# Side-chain swaps in a minibinder against ribosomal protein bL9

The binder covers a largely helical surface of large ribosomal subunit protein bL9 from Gammaproteobacteria, where a cluster of phenylalanines lies among charged side chains and neighbouring loops. Every structure and outcome described here is computed, and none has been measured experimentally.

Target sequence: MKVILLEKIKRLGDLGSEVEVKSGYGRNYLIPNSKAVLATPDNLAFFNEKKAEFEKVATDKSLANQERAKTLDGVVVEITAKVSDEGNLYGSLGVGEIVSALAAKQIEVSKQELQLDLGPIRSAGEHEVKVLLNNGEVEAKIIVKVTGE

Starting binder sequence: SSERREELFEIAKELYEEMLKEGKIREISKEEFEVMFKSTYLIAQINSGGGNPNPEDFKRSFKRSLRDLRQ

Predicted complex (target, then binder):
Amino acid sequence: MKVILLEKIKRLGDLGSEVEVKSGYGRNYLIPNSKAVLATPDNLAFFNEKKAEFEKVATDKSLANQERAKTLDGVVVEITAKVSDEGNLYGSLGVGEIVSALAAKQIEVSKQELQLDLGPIRSAGEHEVKVLLNNGEVEAKIIVKVTGE
Amino acid sequence: SSERREELFEIAKELYEEMLKEGKIREISKEEFEVMFKSTYLIAQINSGGGNPNPEDFKRSFKRSLRDLRQ
Repeated sequence: MKVILLEKIKRLGDLGSEVEVKSGYGRNYLIPNSKAVLATPDNLAFFNEKKAEFEKVATDKSLANQERAKTLDGVVVEITAKVSDEGNLYGSLGVGEIVSALAAKQIEVSKQELQLDLGPIRSAGEHEVKVLLNNGEVEAKIIVKVTGE
Repeated sequence: SSERREELFEIAKELYEEMLKEGKIREISKEEFEVMFKSTYLIAQINSGGGNPNPEDFKRSFKRSLRDLRQ
């Protein structure tokens, strides 16, 4: 099915691109989430009429996410946990614990924005965690410092 | 119309404040809120054939956008 993108989607296209997608992806993800509309003549005409407004909204959204990424980049949060003599946690720390630690510093991040490339944290020390903004277009890195006790 | 736009802005604000109070979403800046509102409004105009957005369709779409602020 052919759709008009209403935002930039990495690996798919830019705002306003007409792209061919699998019908399930279009009908069950892109269109319901307002990321695209069917590429009908009427929709294309309206999009082109309002293109400058869509572009301004996209630019403002990207700038807001870049500013937020700058405030997040390099932030250090500390989590205290019980560790073995070798420095291993008896359990693990996931995105939920990290969100709670950030909230304690009055920093608001959602679980969906956190990415643990190596899976849950299982040891003491410093761990780099990614914060992905604007569908992954913008990235910040925080440090999770796990201290024994 | 401007009346419809103002009505939908208040609906969006009420939805945001409700979900924030319930602890379902993170707080966002005024600028982030306004971008989210404008984006949703533009998309709702497409879905109404370029006319005034349907309030129930707008409300559903805006609520879906707010869920991106939580897991």

The minibinder has 71 residues and three helices. Its second helix supplies most of the starting interface, running from target Phe46 and Phe54 to Asp60 and Lys61. Each design applies one or more swaps to the parent, the best binder so far, and is compared with it.

## 1. E32D, K38Q and D68K

Together, E32D, K38Q and D68K are predicted to be deleterious. In helix 2, Asp32 stays peripheral and Gln38 settles against target Val57. In helix 3, Lys68 comes close to target Lys35. Repulsion between these lysines may contribute, although no swap is tested alone.

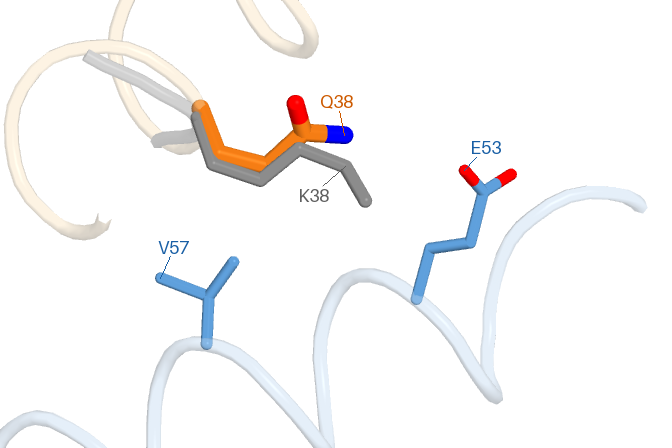
K38Q near target Glu53 and Val57, with the old side chain in gray, the new one in orange and target residues in blue. In every panel, a dashed line is a polar contact in that particular model; some don't hold up in repeat predictions, and the text doesn't count them.

## 2. S39K

With S39K, the design is more likely to bind, by the model. Ser39 in helix 2 only grazes target Val57, whereas lysine lies against it and forms a salt bridge with target Glu7. The added reach appears to outweigh the nearby positive charge of target Lys61. This design becomes the parent.

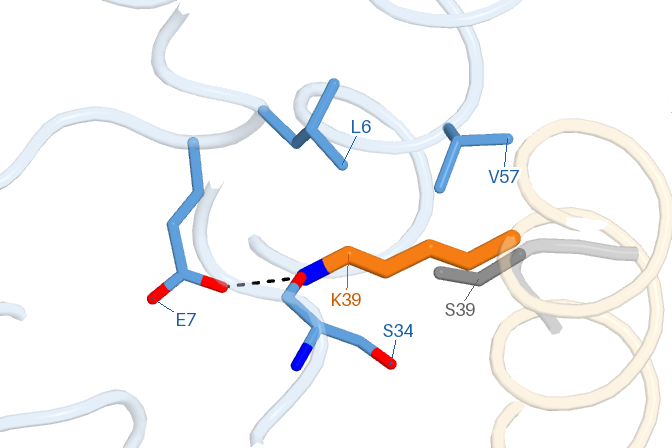
S39K beside target Leu6, Glu7, Ser34 and Val57.

## 3. L42V and R64I

The pair L42V and R64I is predicted to be strongly deleterious. In the parent, Leu42 of helix 2 rests on target Lys50, Glu53 and Phe54, while Arg64 of helix 3 hydrogen-bonds to the backbone of target Pro32. The variant cannot be placed reliably on the target, and either swap could be responsible.

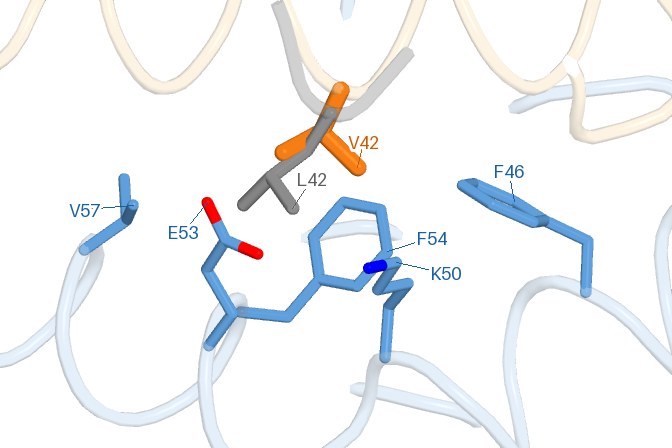
L42V with target Phe46, Lys50, Glu53, Phe54 and Val57.

## 4. L42I and R64G

Combining L42I with R64G makes binding much less likely, by the model. Ile42 keeps the same target partners as leucine, but Gly64 loses the hydrogen bond to target Pro32, and binder Gln71 loses one to target Glu108. New interactions with target Ser34 and Lys35 do not compensate. Glycine may also loosen helix 3, and isoleucine may fit less well despite its retained contacts.

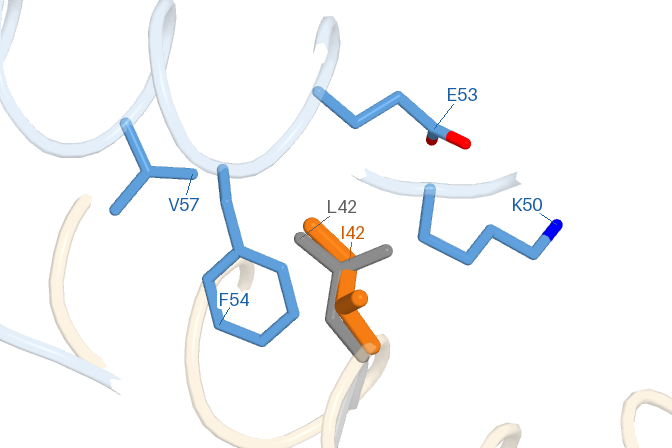
L42I against target Lys50, Glu53, Phe54 and Val57.

## 5. L42A and N47R

A strongly deleterious effect is predicted for L42A with N47R, both in helix 2. No dependable arrangement of the complex emerges. Asn47 only brushes target Val37 in the parent, so removing most of the Leu42 side chain seems the likelier cause, though the bulky arginine could contribute.

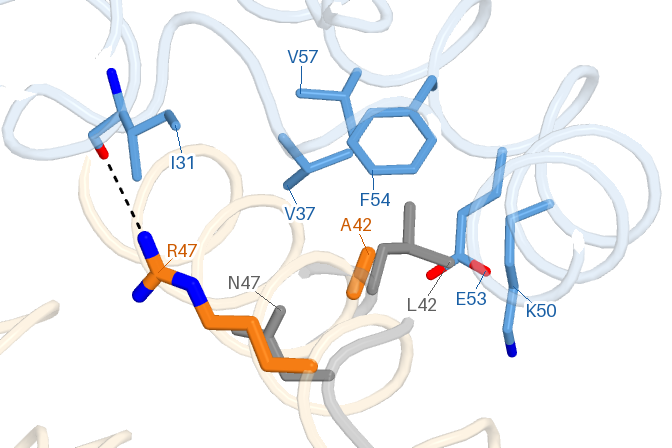
L42A and N47R with target residues including Val37, Glu53 and Phe54.

## 6. L42N

On its own, L42N is predicted to be strongly deleterious. The binder's position again becomes uncertain. Asparagine is close to leucine in size but polar, which suggests that target Phe54 and the aliphatic stems of target Lys50 and Glu53 need a hydrophobic partner.

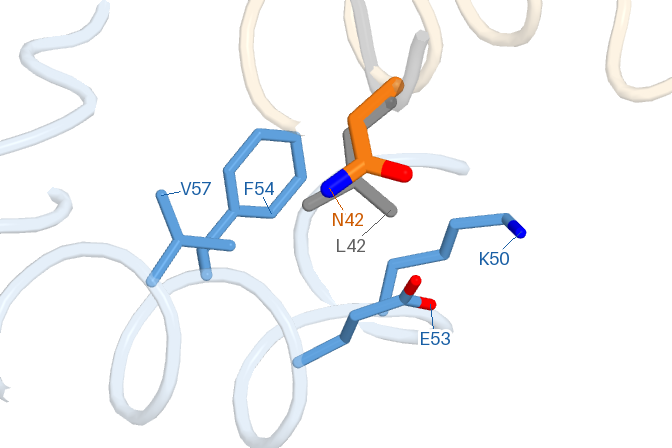
L42N with target Lys50, Glu53, Phe54 and Val57.

## 7. I46M

I46M is predicted to be beneficial. In the parent, Ile46 near the end of helix 2 touches target Asn43, Phe47 and Phe54. Methionine keeps these partners and adds target Val37 and Phe46, probably because its longer, flexible chain follows the aromatic surface more closely. Met46 is carried forward with Lys39.

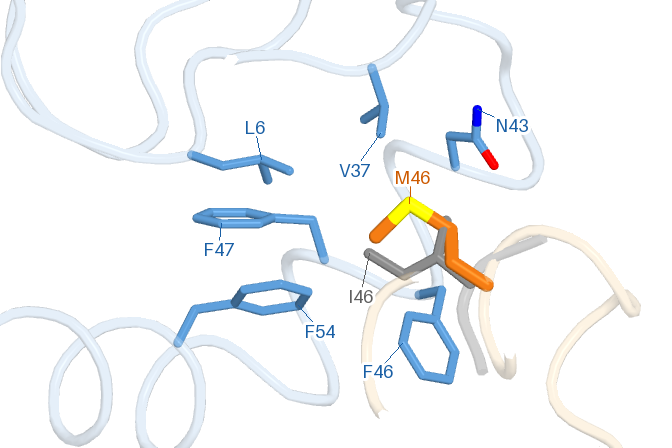
I46M among target Leu6, Val37, Asn43, Phe46, Phe47 and Phe54.

## 8. N52D

The prediction for N52D is neutral. Neither side chain at this binder loop position makes lasting contact with the target, so the added charge presumably has little to act on. The parent is retained.

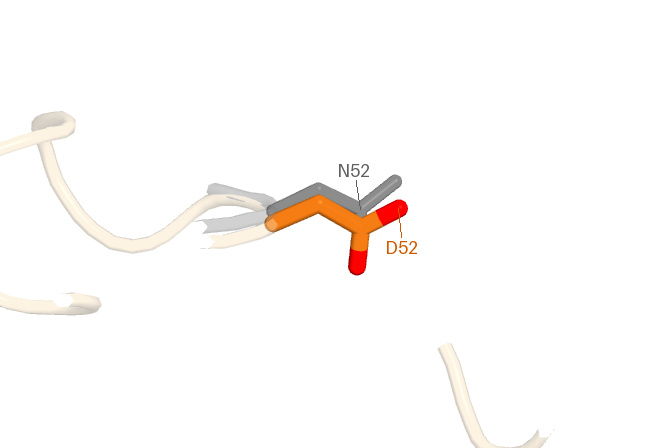
N52D, with no target residue near enough to be drawn.

## 9. V35H and G50Q

By the model, a design carrying V35H and G50Q is far less likely to bind. Val35 in helix 2 lies against target Asp60 and Lys61, but histidine retains only Asp60. Gln50, in the following loop, gains contact with target Phe46. A polar ring may fit poorly at position 35, or the loop may need the flexibility of glycine.

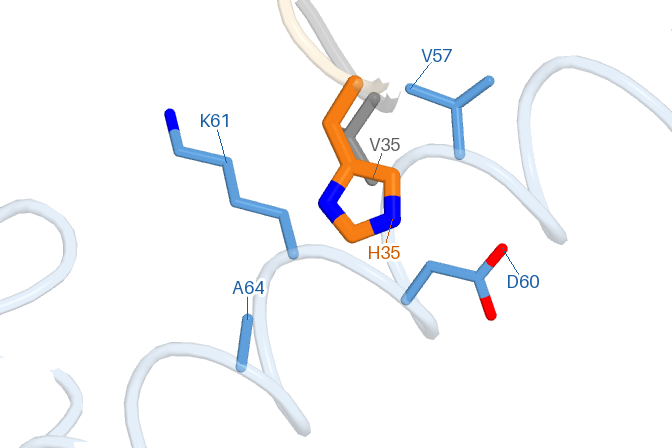
V35H near target Val57, Asp60, Lys61 and Ala64.

## 10. K39E, Q45E and M46S

The helix 2 swaps K39E, Q45E and M46S are predicted to be strongly deleterious as a set. Glu39 trades the salt bridge with target Glu7 for one with target Lys61, and Glu45 still touches target Phe46. Ser46 reaches only that same phenylalanine, giving up the rest of the patch that methionine covers. Lost hydrophobic contact is a plausible cause, but it cannot be separated from the charge changes.

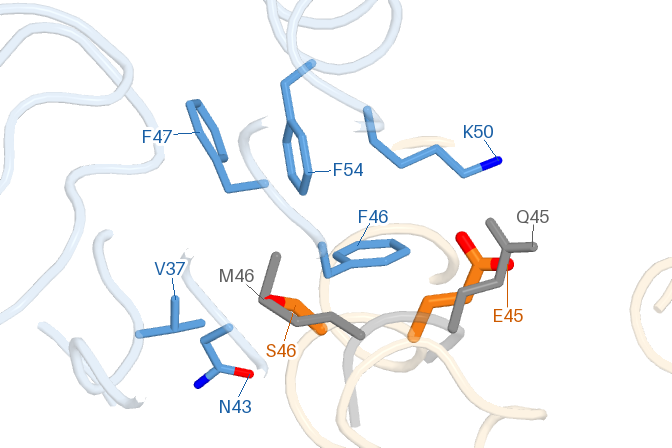
M46S and Q45E beside target residues including Phe46, Phe47 and Phe54.

## 11. M19R and V35I

Binding becomes more likely, by the model, with M19R and V35I. Position 19 in helix 1 has no persistent target contact before or after. Ile35 meets target Asp60 and Lys61, as valine does. Its extra carbon may fill the space better, but the contacts do not explain the gain. Both swaps enter the parent.

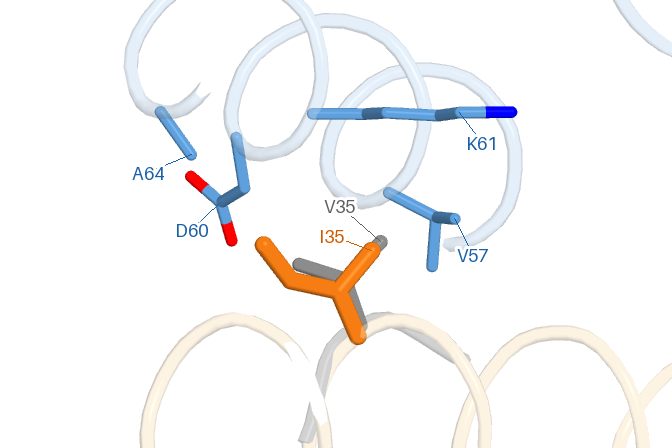
V35I alongside target Val57, Asp60, Lys61 and Ala64.

## 12. R26Y and M46I

R26Y with the reversion M46I is predicted to be deleterious. Tyr26, in the loop after helix 1, lacks arginine's salt bridge to target Glu113, and Ile46 loses contact with target Val37 and Phe46. The result agrees with the preference for methionine in design 7, leaving the cost of the tyrosine uncertain.

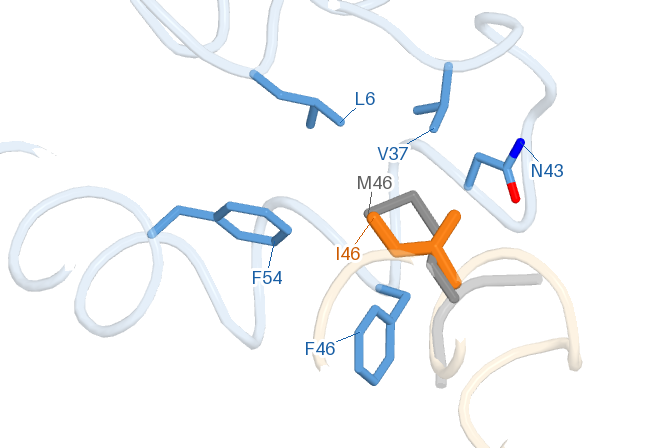
M46I among target Leu6, Val37, Asn43, Phe46 and Phe54.

## 13. E22R

E22R leaves the design about as likely to bind, by the model. This helix 1 position does not engage the target consistently with either charge, which probably explains its tolerance. The swap is not kept.

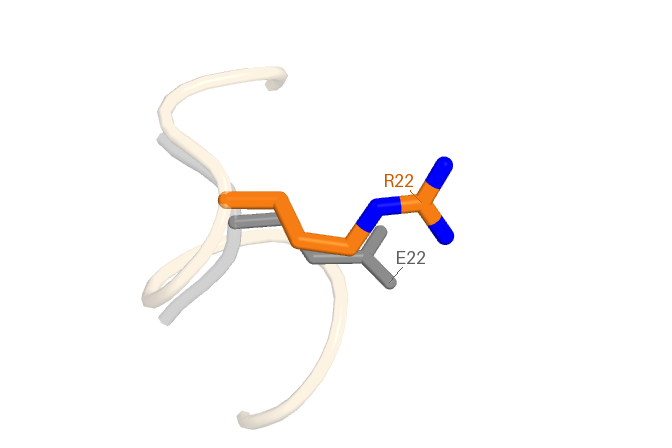
E22R, with no target residue within drawing range.

## 14. K39F

K39F is predicted to be strongly deleterious. Lysine's salt bridge to target Glu7 and hydrogen bond to the target Ser34 backbone disappear. The binder shifts, placing Phe39 among target Phe46, Phe47 and Phe54, and binder Arg26 loses its salt bridge to target Glu113. The new ring may be drawn to the aromatic patch at the expense of the wider interface.

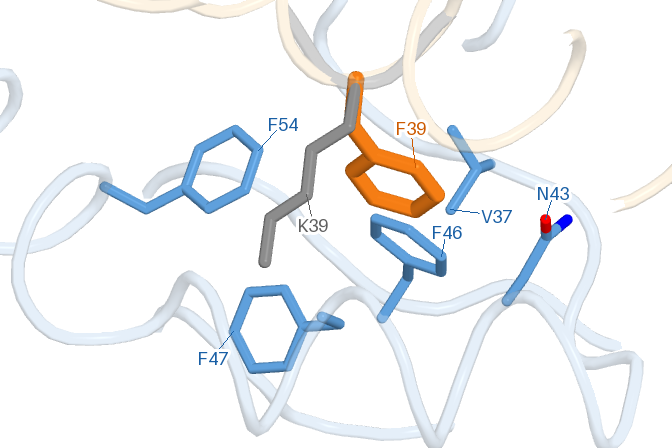
K39F near target Val37, Asn43, Phe46, Phe47 and Phe54, with the old binder superimposed on the new pose.

## 15. E27H, K39T and D68N

The net effect of E27H, K39T and D68N is predicted to be neutral. Thr39 gives up the salt bridge to target Glu7, while His27 in the loop gains contact with target Glu108. Asn68 hydrogen-bonds to target Asn33 instead of Ser110 and Gln112. Gains may offset losses, so Lys39 appears replaceable in this combination. The parent stands.

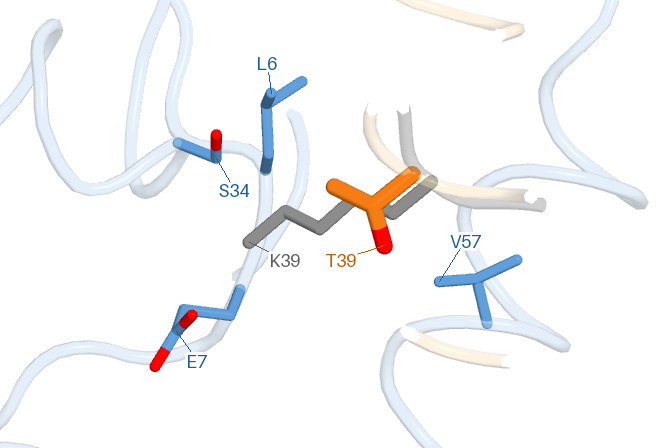
K39T beside target Leu6, Glu7, Ser34 and Val57.

## 16. L42S and D68Q

With L42S and D68Q, the design is much less likely to bind, by the model. Its placement is too uncertain to assign new contacts. A small polar residue facing target Phe54 would be expected to fare poorly, as in design 6, although disturbing the hydrogen bonds of binder Asp68 could add to the effect.

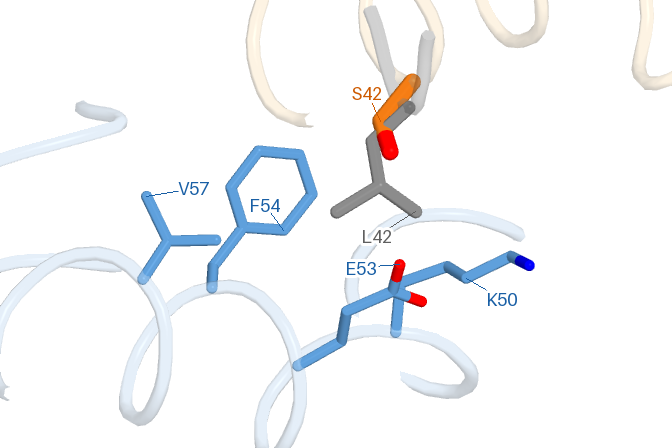
L42S with target Lys50, Glu53, Phe54 and Val57.

## 17. K63R

K63R is predicted to be neutral. It preserves the positive charge at a helix 3 position that has no stable target partner, and it is not carried forward.

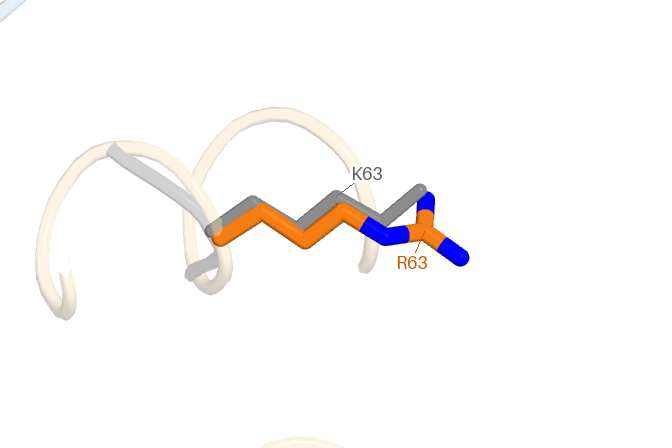
K63R, with no target residue close enough to show.

## 18. E6K, E27P and I43V

A beneficial effect is predicted for E6K, E27P and I43V together. Lys6 in helix 1 makes no sustained target contact, and Val43 in helix 2 meets target Leu6 and Ser34, as isoleucine does. Pro27 rests against target Glu108, while binder Arg26 and Arg64 gain contact with target Arg68 and Asn33, respectively. Proline may help by stiffening the loop and removing an acid near target Glu108, but its contribution is not isolated. All three swaps are kept.

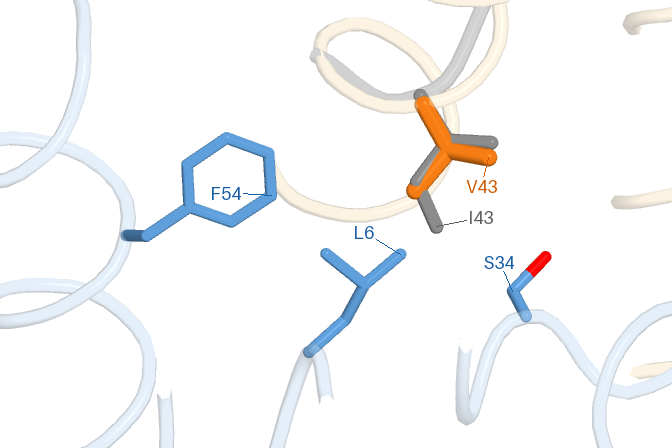
I43V near target Leu6, Ser34 and Phe54.

## The final design

Design 18 is the best overall and, by the model, is far more likely to bind than the starting binder. It carries E6K, M19R, E27P, V35I, S39K, I43V and I46M, and its interface is predicted with confidence.

Final binder sequence: SSERRKELFEIAKELYEERLKEGKIRPISKEEFEIMFKKTYLVAQMNSGGGNPNPEDFKRSFKRSLRDLRQ

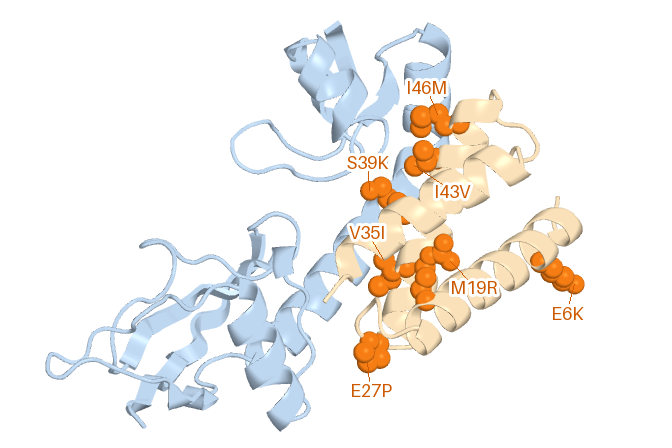
The final complex, with the target in pale blue, the binder in pale orange and side chains that differ from the start as orange spheres.

## What this target wants from a binder

The predictions favor an interface built on helix 2, with hydrophobic side chains facing the target's phenylalanines. Leucine is preferred at binder position 42: every design replacing it fares far worse, although only asparagine is tested alone. At position 46, flexible methionine is favored over isoleucine. At position 39, lysine improves on serine and reaches target Glu7, while threonine is tolerated in one combination. Aliphatic residues at binder positions 35 and 43 complete this face.

Around it, the favored design pairs binder Arg26 with target Glu113, Pro27 with target Glu108, and Arg64 with target Pro32 and Asn33, though these positions are changed only alongside others. Swaps away from the interface, at binder positions 22, 52 and 63, make little predicted difference.

The predictions argue most directly against a polar residue at position 42 and an aromatic ring at position 39. With less certainty, they also disfavor small side chains at 42 or 46, histidine at 35, loss of the arginines at 26 or 64, and a positive charge at 68 beside target Lys35.